# A minibinder against a DUF934 domain-containing protein

Our target is a DUF934 domain-containing protein from a Gammaproteobacteria bacterium.

Here is the target sequence: MKPSFNASGASAWSHSKHKSMAKLLSADGIVAEDRTWVDADAPSPVAGPAIYPLAYWLAHRDVLPADSGVWLDVDAEPAEFAEVIPTLALIAIRFDAFTDGRGLSLAVLLRSRFGFRGELRAAGSVHEDLVHYMHRCGFDSYLMRDDSDLAIARRALEVERTTYQGSVITPEPAYRRVARS

And here is the starting minibinder: MTPSEKRQVGASEYLNIMSELQKKYGLIGLPPEEQRKILKKRLKKIKDPNAREMVEAYIFNLR

Here is the predicted structure of the unmutated complex.
Amino acid sequence: MKPSFNASGASAWSHSKHKSMAKLLSADGIVAEDRTWVDADAPSPVAGPAIYPLAYWLAHRDVLPADSGVWLDVDAEPAEFAEVIPTLALIAIRFDAFTDGRGLSLAVLLRSRFGFRGELRAAGSVHEDLVHYMHRCGFDSYLMRDDSDLAIARRALEVERTTYQGSVITPEPAYRRVARS
Amino acid sequence: MTPSEKRQVGASEYLNIMSELQKKYGLIGLPPEEQRKILKKRLKKIKDPNAREMVEAYIFNLR
């Protein structure tokens, strides 16, 4: 049995260690990244809010802050950690490529079958043209690459907000729309 | 297939369906009620359980 938690080696995301460059897109617009991303290669506790690799978080959760986030690769199996999913403040899914549908289906699975109500974040190979589809799968926020066209990303959210004329109201994270109106 | 690979098959079908409906109806630009109507009708023809679940999630997340 090979651990499915291992990162797939070198990835474009490793340049995100220059965290002042990454942009977070959410219902509140484009803002500075609010959590430190902890790489899987040599994970350790960091000061302040962070997103830890799942395997590390599982092994150290008794000493990490209760509001810590975890991040998953797209091949993660939620059944293997189902009992903790409803308690997590944030789950991020790291996409290996923008056409990799496993991340989209994983988001749906977390929301629909595993009761995840926290913030769901897309990271890694996130293409701005796909943001509206990701939103419909349950994502609330998106770590945009340094080379992303932020105008396109904002337009994707604006289309979402104004698609149904006159009924776009206060934007909110997808997890707060669990109950339909 | 592993569960992850099954999810990829379902997700590919889901994306193809969404592309089809966008091309045919301009789905994303329609009022939520019209989107729901189109999607519920299309849902009946989807056999892959993961693709079905993804379409159902889309419908649930409409306003």

Every structure and outcome I describe is a computational prediction, and none is a laboratory measurement.

## Helix 3 and the surface beneath it

Step 1 is M54A, in helix 3 of the binder, where the methionine rests against the target's L104, S105 and V108. After this substitution, the binder is predicted to bind far more loosely, so the starting design remains the current lead. No reliable placement emerges for the variant. Alanine is probably too short to cover this largely nonpolar patch.

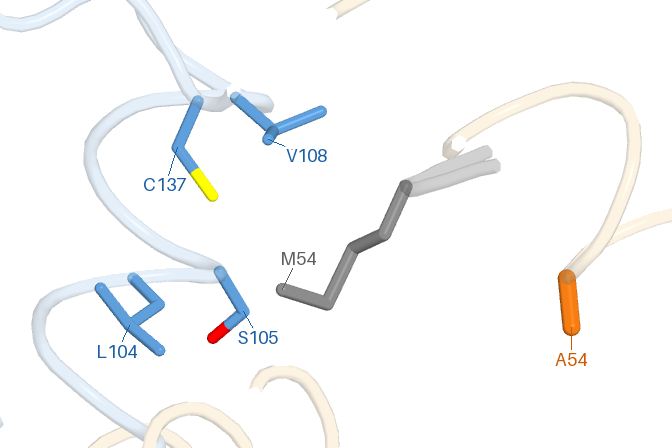
M54A laid onto the earlier design's pose, with the old side chain in gray, the new one in orange, and target residues L104, S105, V108 and C137 in blue. Only one of the repeated predictions is pictured each time, with dashes for its possible hydrogen bonds; some don't hold up in repeat predictions, and the text doesn't count them.

Step 2 is L62A, at the end of helix 3, where the leucine leans on the target's R136. With this change, the binder is expected to bind more readily, and L62A enters the current lead. The alanine only grazes R136, while the binder's Q35 gains a hydrogen bond to that arginine and the binder's R7 reaches the target's L109. Removing bulk may free R136 to take a polar partner.

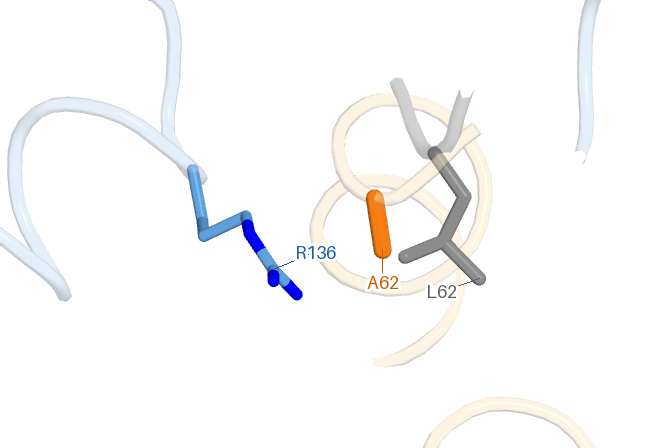
L62A beside the target's R136.

## Along helices 1 and 2

Step 3 is R7N, in helix 1. This arginine forms a salt bridge with the target's E77, hydrogen bonds to the backbone of its A76, and lies along its S105 and L109. As a result of R7N, predicted affinity falls sharply, and we keep the arginine. The variant has no dependable pose. Asparagine is short and neutral, so it presumably supplies neither the reach nor the charge.

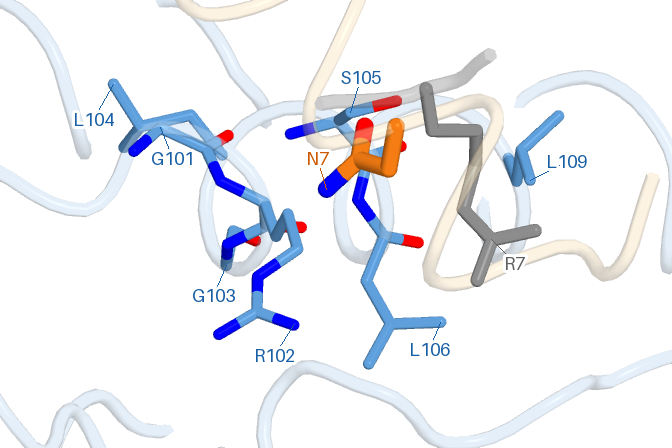
R7N laid onto the earlier design's pose, with target residues G101 through L106 and L109.

Step 4 is E33Q, at a helix 2 glutamate with no lasting contact to the target. Here, modelled binding suffers badly, and the lead is unchanged. The complex can no longer be placed with confidence. The substitution removes a negative charge, but the contacts don't explain why that should matter so much.

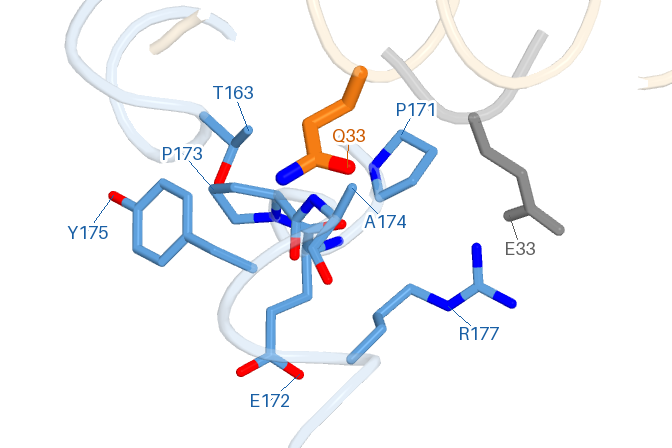
E33Q laid onto the earlier design's pose, with target residues T163, P171 through Y175, and R177.

Step 5 is L15F, at a helix 1 leucine that touches the target's L104. Against the current lead, the prediction comes out worse, so leucine stays. The phenylalanine still meets L104 and also reaches the target's Y133, but the binder shifts. I infer that the ring fits only by displacing the binder, so an added contact need not be a gain.

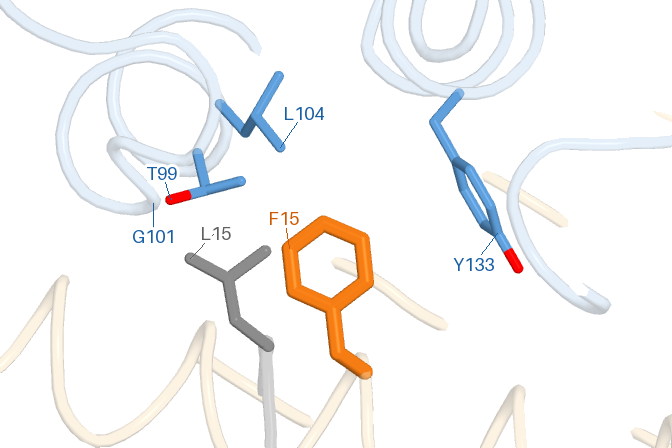
L15F among the target's T99, G101, L104 and Y133.

## The target's R113 and the ends of helix 1

Step 6 is E53D, in helix 3. The glutamate lies against the target's V108 and R113, hydrogen bonds to its S112, and forms a salt bridge with R113. I'd call E53D a predicted winner, and we carry it forward. Aspartate retains only the salt bridge. Perhaps the charge pair is what matters, and a shorter side chain gives up less freedom to make it.

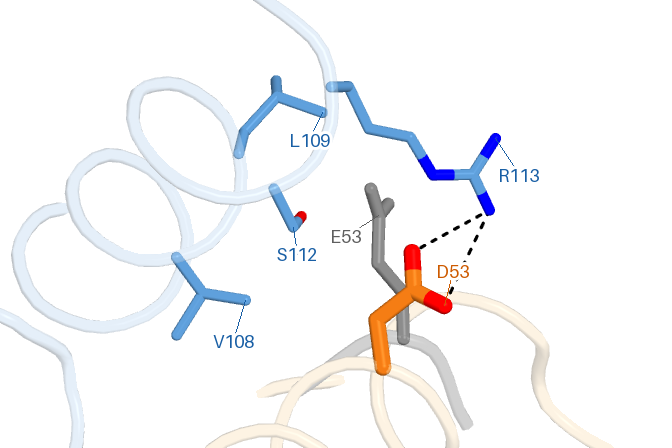
E53D with the target's V108, L109, S112 and R113.

Step 7 is P3K, at the start of helix 1, where proline sits against the target's E77. After P3K, computed binding is much looser, and proline stays. No trustworthy pose is found, although lysine near glutamate sounds attractive. Proline often suits the first turn of a helix, and its rigidity may be worth more here than a possible salt bridge.

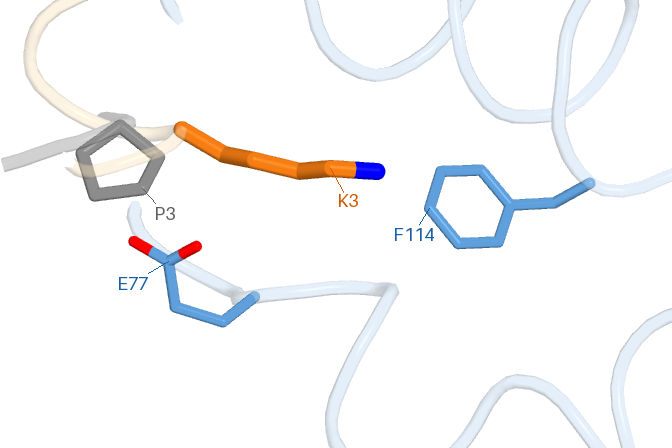
P3K with the target's E77 and F114.

Step 8 is Q22V, toward the other end of helix 1, where glutamine has no consistent partner on the target. Carrying valine, the binder is expected to bind far less readily, so we leave it behind. The valine touches the target's Y164, and the pose moves. That contact may favor a poorer arrangement, or valine's branched side chain may unsettle the helix.

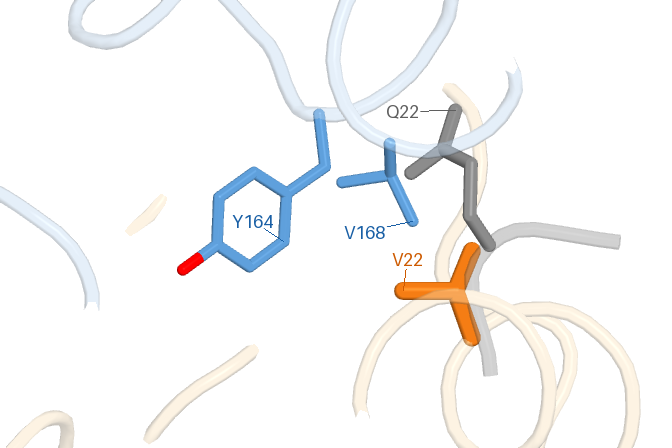
Q22V with the old binder laid onto the new pose, showing the target's Y164 and V168.

## The target's R102 and its H132 to C137 stretch

Step 9 is Y58I, in helix 3. In the current lead, this tyrosine hydrogen bonds to the target's H132 and nestles against its Y133 and R136. As a result of Y58I, predicted affinity drops steeply, and tyrosine stays. The variant finds no convincing placement. Isoleucine is hydrophobic but lacks both the flat ring and the hydroxyl, either of which could be important.

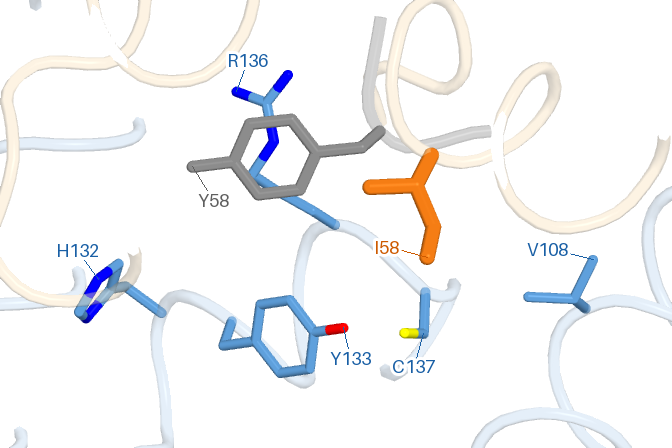
Y58I among the target's V108, H132, Y133, R136 and C137.

Step 10 is Q8I/R63Q. The binder's Q8, in helix 1, lies against the target's R102 and hydrogen bonds to its backbone, while the binder's terminal R63 sits near a like charge, the target's R177. For this pair, modelled binding suffers greatly, and neither substitution is kept. There is no reliable pose to inspect. Losing the hydrogen bond might outweigh any relief from repulsion, but we can't separate the two changes.

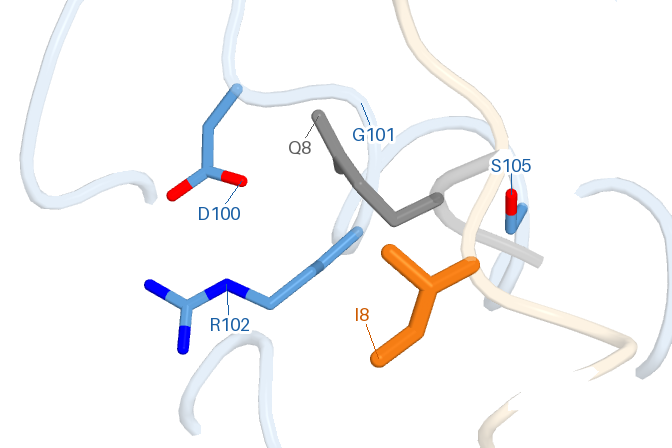
Q8I with the target's D100, G101, R102 and S105.

Step 11 is M18H, at a helix 1 methionine that just brushes the target's Y133. Compared with the current lead, the prediction is far worse, so methionine stays. Histidine touches and hydrogen bonds to the target's R136 in a shifted pose. The binder's A11 moves from the target's G101 to T99, and the binder's I28 leaves the target's H132 and Y133. The new polar contact seems to come at the expense of the original fit.

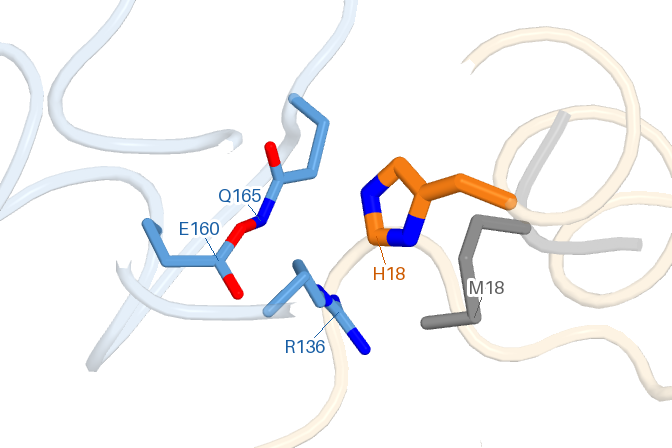
M18H with the old binder laid onto the new pose, showing the target's R136, E160 and Q165.

Step 12 is P32G/N61A. In helix 2, P32 touches the target's T163. In helix 3, N61 rests on the target's R136 and hydrogen bonds to its backbone. I'd call this pair a heavy loser for predicted binding, and the lead stands. The binder adopts a different pose, with G32 making a backbone-to-backbone hydrogen bond to the target's R161 and A61 meeting the target's G138. Glycine's flexibility, the loss of asparagine's hydrogen bond, or both could be responsible.

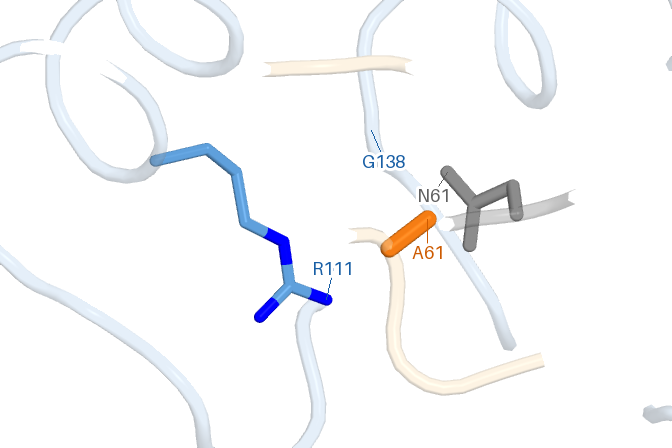
N61A with the old binder laid onto the new pose, showing the target's R111 and G138.

Step 13 is Y58L/R63K. It replaces the tyrosine that engages the target's H132, Y133 and R136, along with the arginine near the target's R177. After these substitutions, the binder is predicted to bind much more loosely, and we keep neither. No well-defined complex emerges. Since lysine preserves the charge and Y58I was damaging alone, I suspect the missing tyrosine, though this step doesn't isolate it.

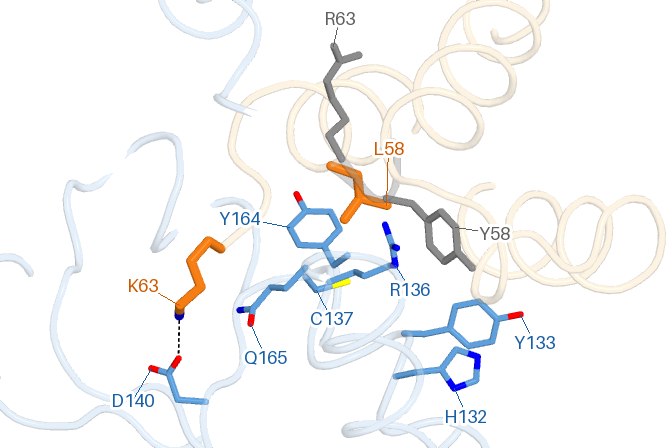
Y58L/R63K with target residues including H132, Y133, R136 and C137.

## The target's L104 patch, R136, C137 and T163

Step 14 is M54L, returning to the binder's methionine over the target's L104, S105 and V108. With leucine there, the binder is expected to bind far less readily, so methionine stays. Leucine contacts the target's C137 instead, and the pose shifts. The binder's I28 loses the target's H132 and Y133, and its Q35 loses the bond to the target's R136. Taken with M54A, this suggests that the site needs methionine's long, flexible, unbranched shape as well as its hydrophobicity.

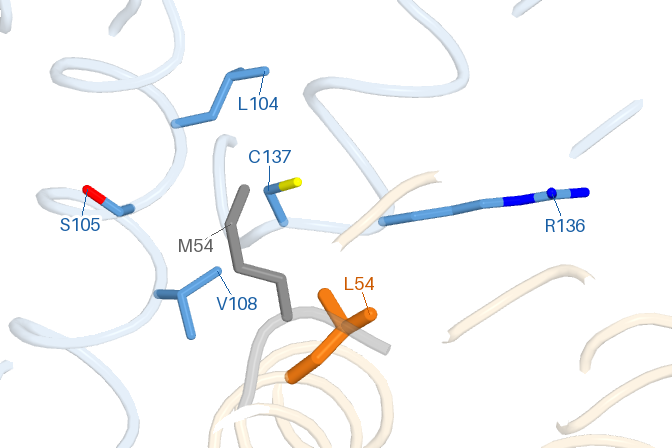
M54L among the target's L104, S105, V108, R136 and C137.

Step 15 is A62L, restoring the original leucine where the binder's alanine skims the target's R136. As a result, computed affinity decreases greatly, and alanine stays. Leucine presses on R136 again, and the binder's Q35 loses its hydrogen bond there. The binder's Y14 gains contact with the target's C137, while its P3 parts from the target's E77. This mirrors step 2 and supports the idea that bulk at position 62 competes with Q35 for R136.

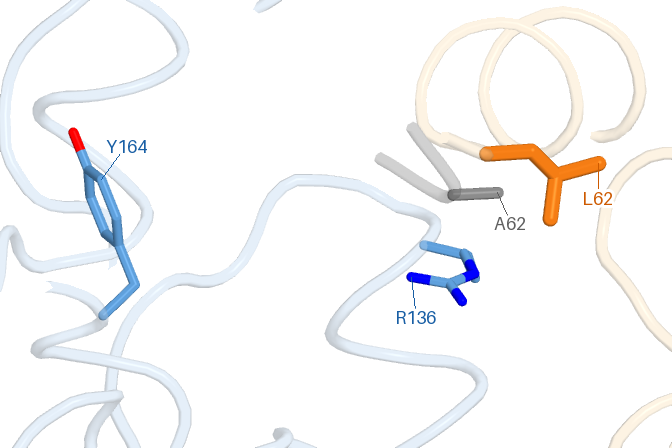
A62L with the target's R136 and Y164.

Step 16 is Y14F/N50H. In helix 1, Y14 makes glancing contact with the target's Y133 and C137, and in helix 3, N50 just reaches the target's S105. With this pair, predicted binding improves, and both join the current lead. F14 settles against C137, H50 has no persistent target contact, and the binder's I28 loses touch with Y133. Dropping the hydroxyl may suit a nonpolar spot, but neither substitution is tested alone, so the credit belongs to the pair.

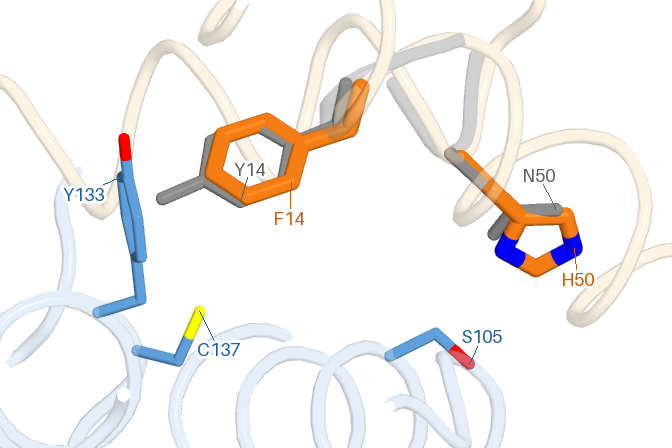
Y14F/N50H with the target's S105, Y133 and C137.

Step 17 is P32A, at the helix 2 proline that meets the target's T163. Against the current lead, the prediction is about the same, and we retain proline. Alanine makes only faint contact with T163, which suggests that this contact contributes little. It also hints that simply losing proline was not the trouble in step 12, although glycine is more flexible than alanine.

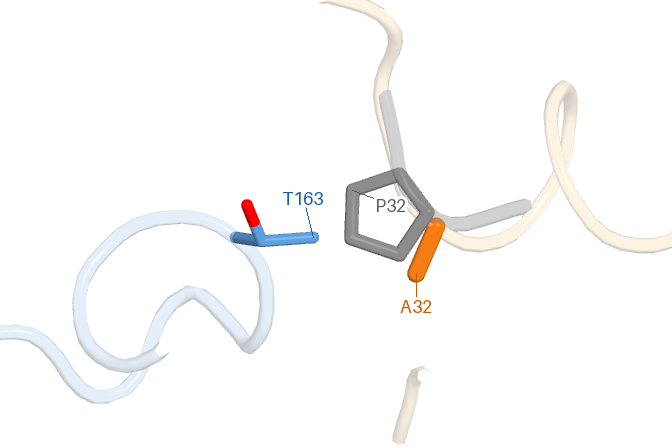
P32A beside the target's T163.

## The interface as a whole

The best design overall comes from step 16 and carries Y14F/N50H/E53D/L62A. It is predicted to bind far better than the starting design, with a confidently modelled interface.

Here is its sequence: MTPSEKRQVGASEFLNIMSELQKKYGLIGLPPEEQRKILKKRLKKIKDPHARDMVEAYIFNAR

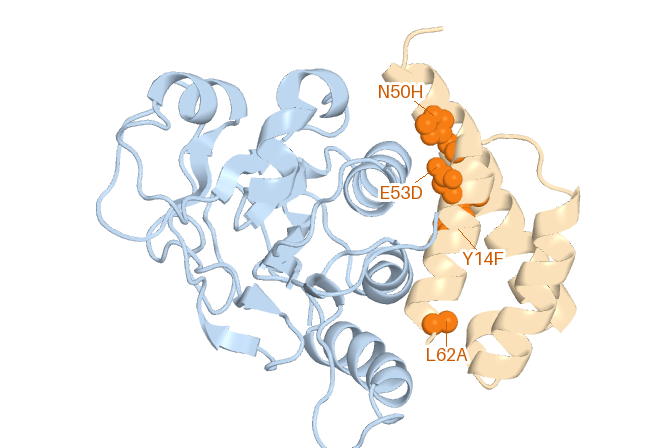
The final complex, with the target in pale blue, the binder in pale orange, and the side chains changed by Y14F/N50H/E53D/L62A as orange spheres.

So what does this target want from a binder? On helix 1, the predictions favor proline at 3 and a long, positive arginine at 7, which reaches the target's E77 and nearby backbone. They prefer leucine to phenylalanine at 15, against the target's L104, and methionine to histidine at 18, against its Y133. Phenylalanine at 14, on the target's C137, is favored together with histidine at 50.

On helix 3, they favor a short acid at 53 for the target's R113, methionine at 54 for its L104, S105 and V108, and tyrosine at 58 for its H132, Y133 and R136. Position 62 does better small, apparently letting the binder's Q35 bond to R136. The binder's Q8 and N61 are sensible to retain, though the evidence comes only from paired substitutions.

The predictions argue against aliphatic replacements for the binder's Y58, bulk at 62, and new contacts that come with a displaced binder. They also favor leaving its Q22 and E33 in place, since even residues without a steady target contact can be costly to change.